Scientist: How does a binder grip a surface where greasy side chains lie among charged ones? That is the problem on this putative PhzA/B-like protein.

The target is: MDNAQLAVKMLHSLGKDMDFFWMNAHPDLVLEFPYAPWVGLPDRLVGREDIEAYLDNFARMLPGLTFTDVRVWPYAEEDAYVLEYNGTCPSVNSYKQRYINISRFKDGKLILFREFWNTTEALRAFGGTEAIREFFTAVD

The starting minibinder is: SRREKRQALRVAKRLRDYVDPENAAWASQMLEQVKGDNPLTVEQLERIMELIRAAKAREAAKAAAAGSSEMSGAYIILMFLLSLAEDLYEKAKQ

Backbone model:
């Protein structure tokens, strides 16, 4: 399985097969969400404990979120890929999201997961910033 | 078990934001219990889930009265809290 295929499989594993996700994650994995500050959230998570807590909250806040129509392009940097995909979560106000994701690998392990998402749709579906902040309330 | 305490604190703390007035004192007692490193019992978690479900029903009724088919942010927070409480309940049962 090449790393482009691995990136897609890791994307589909989120909130579902977390053992597979962590098996293929580099110890120095960074999650980035460049648009998150626009809704009052941090744009960067480091450390397995914090990333794992975030992903658990993500799975609880968007139960049954499904990614579809995944497209992959090689990024200009070696061993990096741009993914474009849709997300739907019908049970949360018919949440419909579109993503751009930059995934970078080092030594066959994911080291960067940088995801851009539509903040307007997030604010609509969650009814404002209060529910969105629950992803990070464990911090304080 | 630190994660479980953190989850219990979040549930108990947020429960106070949503319970009706006659349950406010009890909700505060649950928060103090968890702060004191005394885990919530199966029976306490059952009542917590009942209170969260009642709060969810009140939020749904408010939305319906306002002519909205969408869940409020409060309803979504309560869904999250119920998920945490259910997980704690299953662990407390073994």
């Amino acid at each position: 399985m090449d790393n482009a295929q691995l990136a897609v499989k890791m994307l589909h594993s989120l909130g579902k097969d977390m053992d597979f996700f962590w098996m293929n994650a580099h110890p120095d994995l960074v999650l980035e969400f460049p648009y998150a500050p626009w809704v009052g959230l941090p744009d960067r998570l480091v450390g397995r404990e914090d990333i794992e807590a975030y992903l658990d909250n993500f799975a609880r806040m968007l139960p049954g979120l499904t990614f579809t129509d995944v497209r992959v392009w090689p990024y200009a940097e070696e061993d990096a890929y741009v993914l474009e995909y849709n997300g739907t979560c019908p049970s949360v106000n018919s949440y419909k999201q579109r993503y751009i994701n930059i995934s970078r690998f080092k030594d066959g392990k994911l080291i960067l997961f940088r995801e851009f998402w539509n903040t307007t749709e997030a604010l609509r579906a969650f009814g404002g910033t209060e529910a969105i902040r629950e992803f990070f309330t464990a911090v304080d | 078990s630190r994660r479980e305490k953190r989850q219990a604190l979040r549930v108990a703390k947020r429960l106070r934001d949503y319970v009706d007035p006659e349950n406010a004192a009890w909700a505060s007692q649950m928060l103090e219990q968890v702060k004191g490193d005394n885990p919530l019992t199966v029976e306490q978690l059952e009542r917590i889930m009942e209170l969260i479900r009642a709060a969810k029903a009140r939020e749904a009724a408010k939305a319906a009265a306002a002519g909205s088919s969408e869940m409020s942010g409060a309803y979504i927070i309560l869904m999250f809290l119920l998920s945490l409480a259910e997980d704690l309940y299953e662990k407390a049962k073994q």

Colleague: All structures and outcomes here are computed from predicted interfaces, not measured. Each round is compared with the reference, the best design so far, and only improvements carry forward.

Scientist: How does changing binder Ile76 to Lys compare with the reference?

Colleague: It probably underperforms badly. Ile76, on helix 4, rests against target Phe126 and Ala131, whereas the variant cannot be placed reliably. Burying a charge in that nonpolar patch is the likely cost.

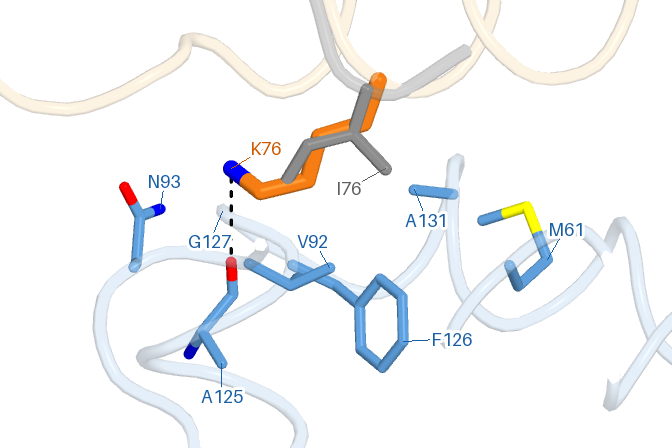
Ile76 to Lys near target Phe126 and Ala131, with the old side chain gray, the new orange and target residues blue. Dashes in these pictures mark polar contacts in a single prediction; the text counts only contacts that most of the models share.

Scientist: What do Arg6 to Leu and Arg10 to Ile do to affinity?

Colleague: They are predicted to lower it. On helix 1, Arg6 grazes target Ala138 and Arg10 hydrogen-bonds to target Thr137; neither replacement holds a contact. Binder Arg14 also loses its salt bridges, so this stretch may prefer polar side chains.

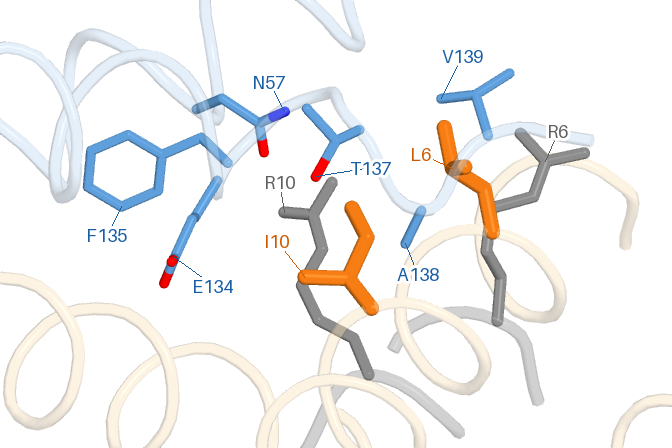
Arg6 to Leu and Arg10 to Ile near target Thr137 and Ala138.

Scientist: Any penalty from Arg10 to Leu with Ser83 to Asp?

Colleague: None predicted, and no bonus either. Leu10 gives up the bond to target Thr137, while Asp83, on helix 4, trades hydrogen bonds to target Arg60 for a salt bridge. The effects may cancel.

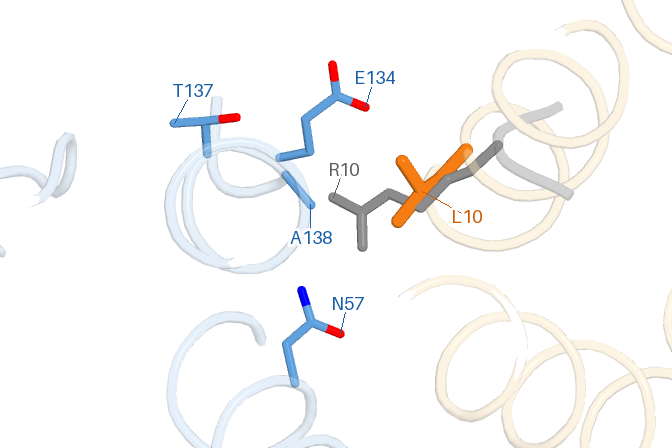
Arg10 to Leu near target Thr137 and Ala138.

Scientist: Does Ile76 to Lys with Asp87 to Tyr make a weaker binder?

Colleague: Yes, much weaker in the prediction, with no dependable bound arrangement. Tyrosine cannot reproduce Asp87's salt bridge to target Arg60, but Lys76 is already damaging alone, so tyrosine's share is unknown.

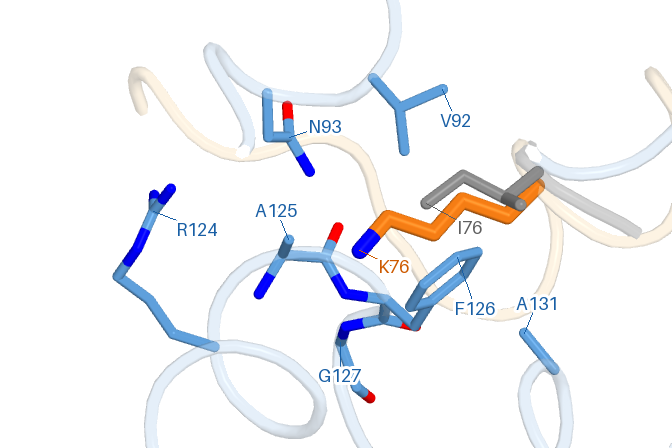
Ile76 to Lys, laid onto the earlier design's pose, near target Phe126.

Scientist: Is the Arg3 to Leu variant worse at binding?

Colleague: No, it's predicted to be better, and becomes the reference. Position 3, on helix 1, swaps a salt bridge with target Asp56 for packing against target Ala53, whose methyl group plausibly suits leucine. Binder Gln7 picks up a hydrogen bond to that aspartate, and binder Arg10 pairs with target Glu134.

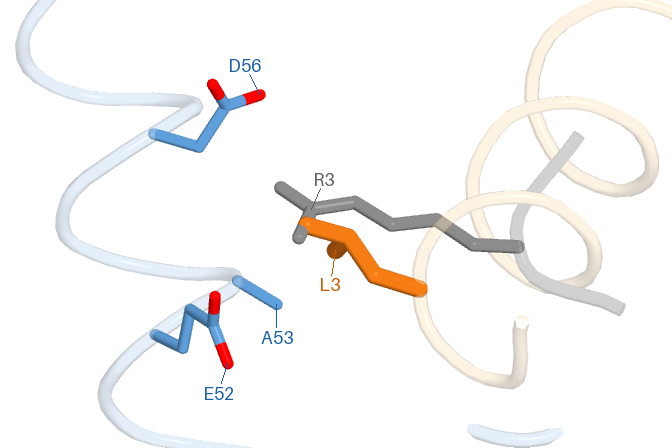
Arg3 to Leu near target Ala53 and Asp56.

Scientist: Is a variant with Leu9 to Lys and Arg10 to Gln going to bind worse?

Colleague: No, far better by prediction, so both stay. Leu9 has no lasting contact, but Lys9 lies against target Val139. Gln10 also meets that valine and replaces arginine's salt bridge to target Glu134 with a hydrogen bond. Engaging the target's terminal loop may help, though neither substitution can be credited alone.

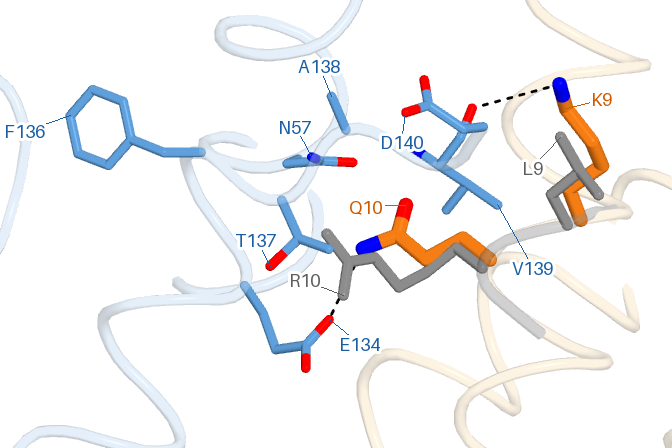
Leu9 to Lys and Arg10 to Gln near target Glu134 and Val139.

Scientist: How does Ile77 to Leu with Leu84 to Gln measure up?

Colleague: It probably falls far below the reference. On helix 4, Leu77 leaves target Glu130 and Ala131 and meets Phe135. Gln84 still leans on target Arg60, but is more polar. Altered branching or reduced greasiness could be responsible.

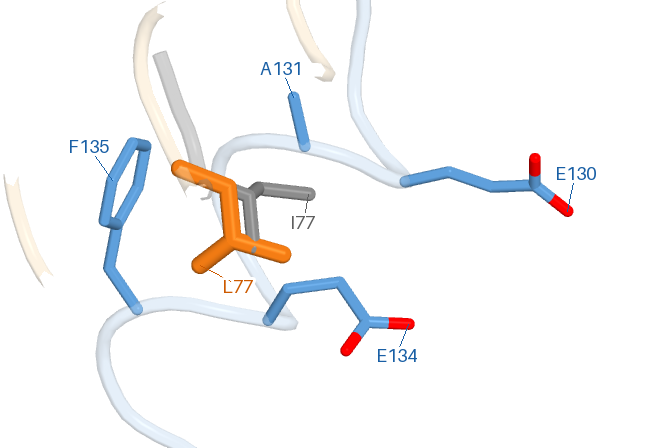
Ile77 to Leu near target Ala131 and Phe135.

Scientist: What does Ile76 to Leu do to affinity?

Colleague: It lowers predicted affinity. Leucine keeps target Phe126 and adds Val92, but binder Gln10 loses its bond to target Glu134, and binder Arg14 and Ile77 lose interactions with target Glu130. Shape seems to matter here alongside hydrophobicity.

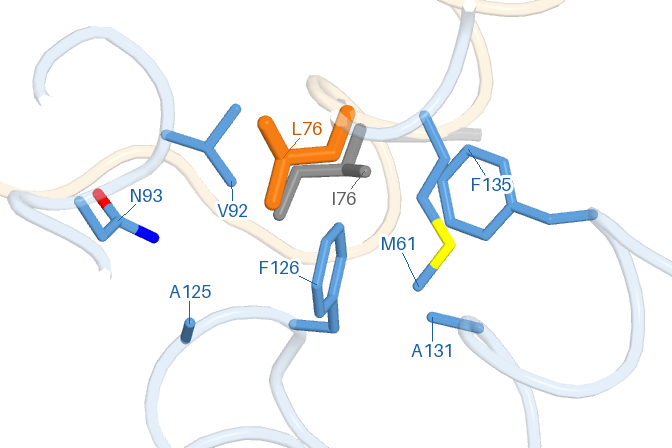
Ile76 to Leu near target Val92 and Phe126.

Scientist: Any penalty from Glu70 to Pro, Met71 to Arg and Asp87 to Glu?

Colleague: Yes, a large predicted one. In the binder's loop, Pro70 forfeits the salt bridge to target Arg124, and Arg71 leaves target Val92 while bonding to the backbone of target Ser91. Glu87 still pairs with target Arg60. Proline might strain the loop, but its effect isn't isolated.

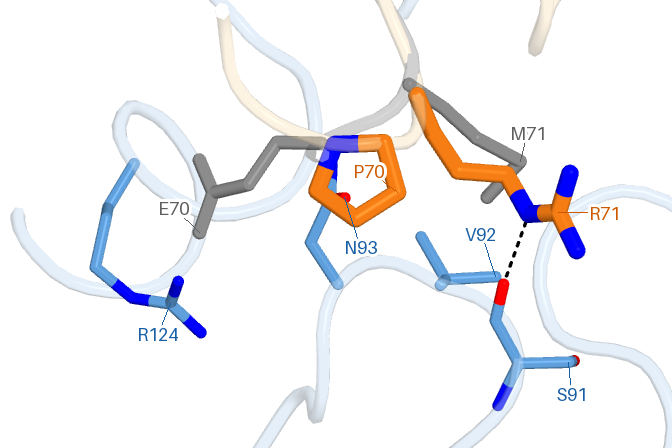
Glu70 to Pro and Met71 to Arg near target Ser91, Asn93 and Arg124.

Scientist: Do Glu70 to Leu, Phe80 to Met and Leu84 to Phe weaken binding?

Colleague: Yes, modelled binding is far weaker. Phe80, on helix 4, spans target Asn57, Arg60, Met61 and Glu134; Met80 reaches only target Phe135. Leu70 cannot pair with target Arg124, while Phe84 stays against target Arg60. Disrupted packing along the helix is one plausible cause.

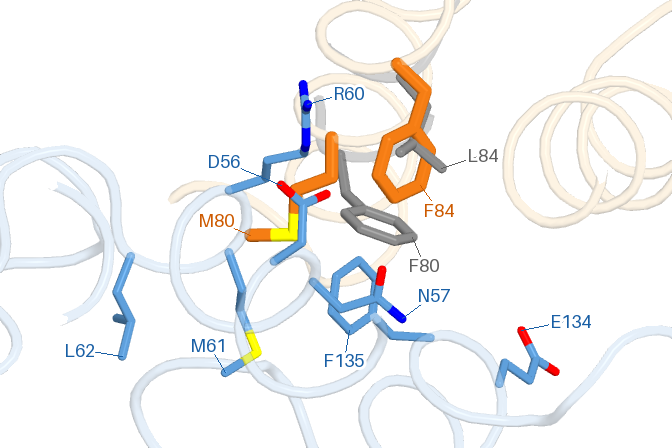
Phe80 to Met and Leu84 to Phe near target Arg60, Met61 and Phe135.

Scientist: Is the variant with Lys56 to Met, Phe80 to Ala and Leu84 to Ile worse?

Colleague: No, it's predicted to bind better, and all three carry forward. Ala80 keeps target Arg60 and Met61, Ile84 keeps that arginine, and both gain target Phe135. Binder Gln10 now bonds to target Asn57 and the Phe135 backbone. Binder position 56, on helix 3, has no persistent contact either way. Alanine may leave room for the target's ring that phenylalanine and methionine don't, though the substitutions come together.

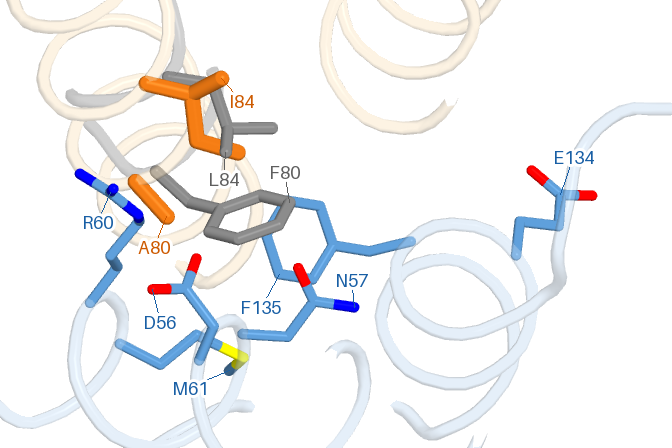
Phe80 to Ala and Leu84 to Ile near target Arg60, Met61 and Phe135.

Scientist: Will Gln7 to Glu with Arg14 to His bind worse?

Colleague: Yes, far worse by prediction, and no trustworthy complex emerges. In the reference, Gln7 bonds to target Asp56, and Arg14 to the backbone of target Glu134 and Thr137. Glutamate may repel the aspartate, and histidine may lack arginine's reach.

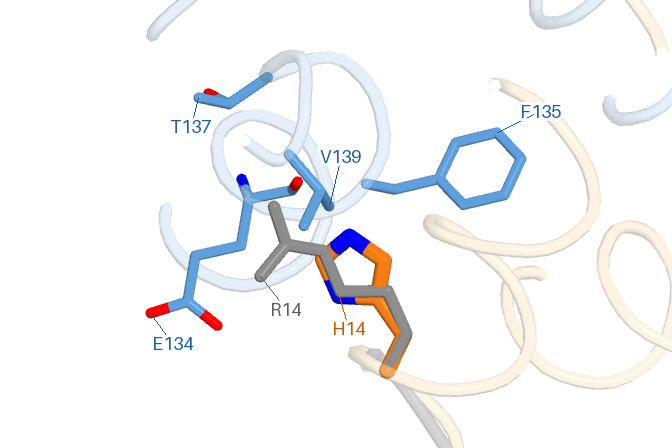
Arg14 to His, laid onto the earlier design's pose, near target Glu134 and Thr137.

Scientist: How do Gln10 to Arg, Met71 to Gln and Gly73 to Ser fare?

Colleague: They probably underperform the reference. Arg10 keeps target Asn57 but exchanges Phe135 for Glu134, and binder Lys9 loses target Val139. Gln71 retains the backbone bond to target Asn93, and Ser73 meets target Gly127 where glycine only brushes Phe126. A looser hold on the target's tail may explain it.

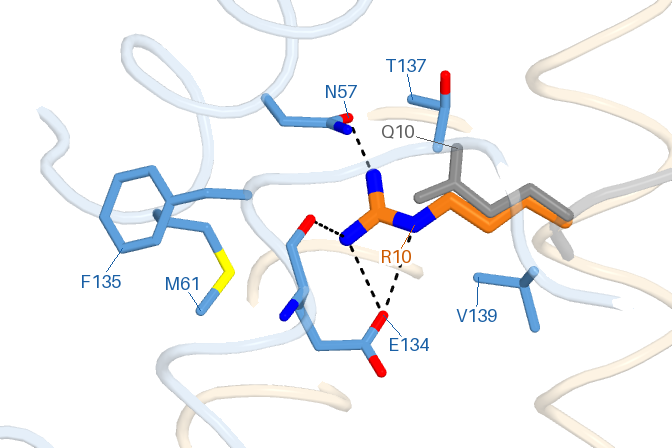
Gln10 to Arg near target Asn57, Glu134 and Phe135.

Scientist: What do Lys35 to Tyr, Glu70 to Asp and Leu81 to Val do to affinity?

Colleague: They lower it sharply in the model. Position 35, on helix 2, only skims the target either way. Asp70 loses target Arg124, Val81 still touches target Phe135, and binder Ile77 loses target Met61. The smaller valine might loosen the central packing.

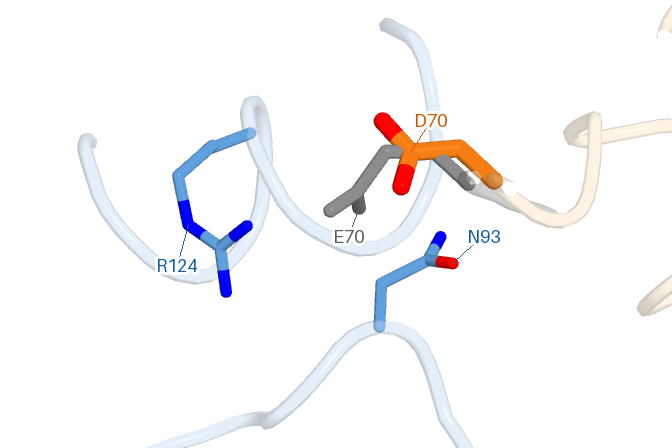
Glu70 to Asp near target Asn93 and Arg124.

Scientist: Any penalty from Glu70 to Gln?

Colleague: None expected, nor any gain. Glutamine stays against target Asn93 without the salt bridge to target Arg124, suggesting that pairing is dispensable.

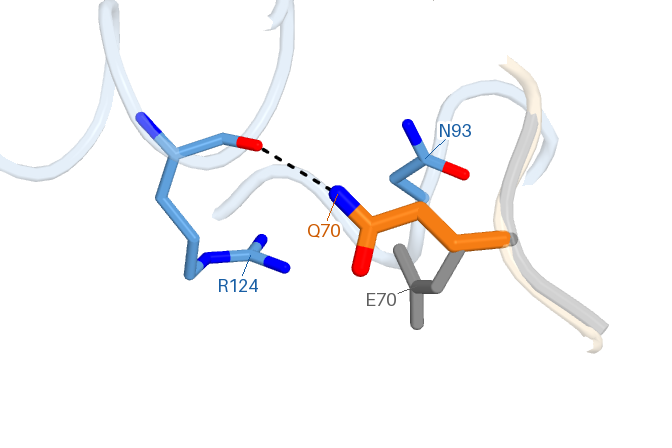
Glu70 to Gln near target Asn93 and Arg124.

Scientist: Does Met71 to Pro make a weaker binder?

Colleague: Yes, predicted binding is weaker. The backbone bond to target Asn93 survives. Binder Glu70 loses target Arg124, but that loss is harmless in the previous round, so the contacts don't explain this. Proline's rigidity may distort the loop.

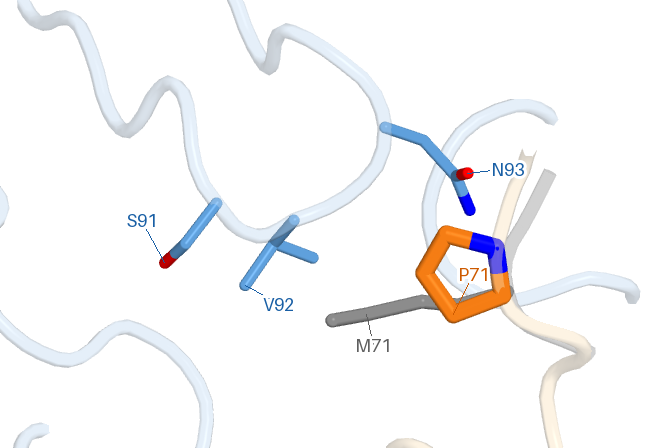
Met71 to Pro near target Val92 and Asn93.

Scientist: Is the Met71 to His variant worse than the reference?

Colleague: No, they're predicted to be comparable. Both bond to target Asn93 through the backbone, which presumably leaves some freedom in the side chain.

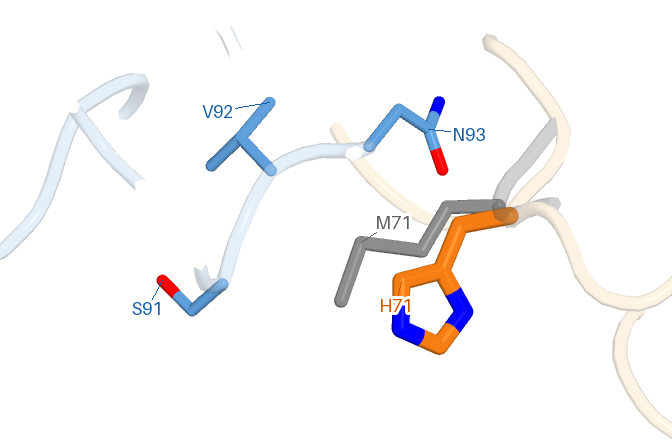
Met71 to His near target Val92 and Asn93.

Scientist: Is Glu70 to Asp alone going to bind worse?

Colleague: No, about equally in the model, although the shorter acid loses target Arg124 and scarcely reaches Asn93. The earlier drop therefore likely involves binder Tyr35, Val81 or the combination.

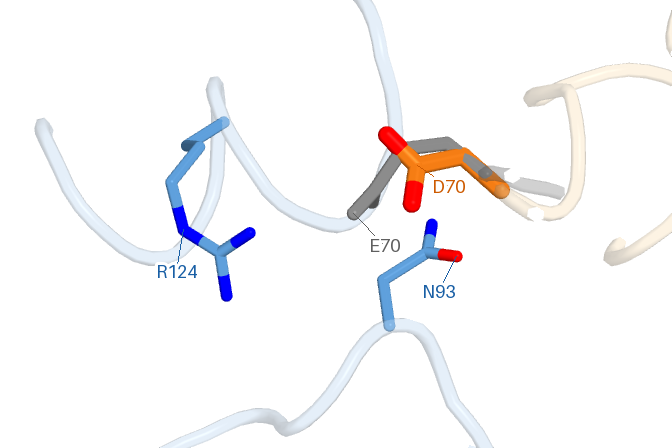
Glu70 to Asp near target Asn93 and Arg124.

Scientist: How does Arg2 to Thr compare?

Colleague: It probably matches the reference. At the start of helix 1, a salt bridge to target Glu49 becomes simple packing, so that charge pair seems to add little.

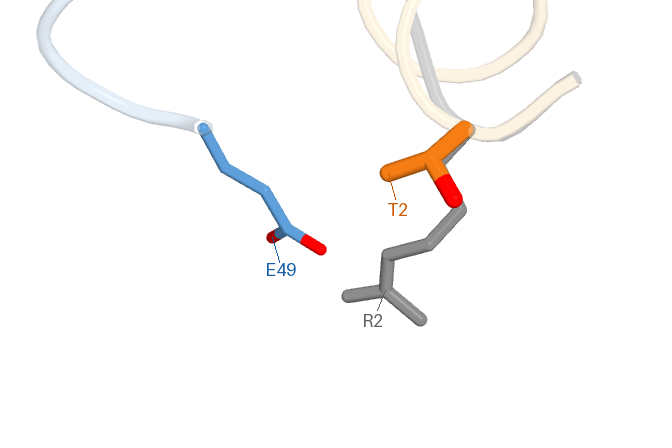
Arg2 to Thr near target Glu49.

Scientist: Which design is best overall?

Colleague: The one carrying Arg3 to Leu, Leu9 to Lys, Arg10 to Gln, Lys56 to Met, Phe80 to Ala and Leu84 to Ile, predicted to bind far better than the start.

Its sequence is: SRLEKRQAKQVAKRLRDYVDPENAAWASQMLEQVKGDNPLTVEQLERIMELIRAAMAREAAKAAAAGSSEMSGAYIILMALLSIAEDLYEKAKQ

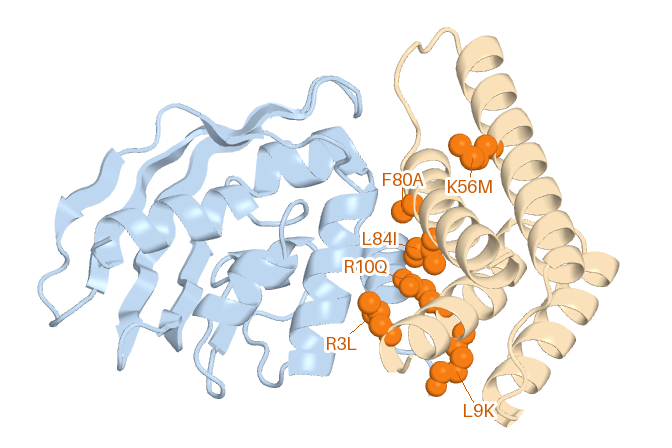
The final complex, target pale blue and binder pale orange, with side chains that differ from the start as orange spheres.

Scientist: What does this target want from a binder?

Colleague: The predictions favor a closely fitted nonpolar face on helix 4: binder Ile76, Ile77, a small Ala80, Leu81 and Ile84, around target Met61, Phe126 and Phe135. Beside it, polar Ser83 and acidic Asp87 on the binder engage target Arg60.

On helix 1, they favor Leu3 against target Ala53, followed by hydrogen-bond donors: Gln7 for target Asp56, and Lys9, Gln10 and Arg14 for the backbone of the target's tail. Several of those preferences rest on grouped substitutions. The salt bridges from binder positions 2 and 70 appear optional. The predictions argue against charge or altered branching at binder position 76, proline at 71 and, less certainly, an acid at 7.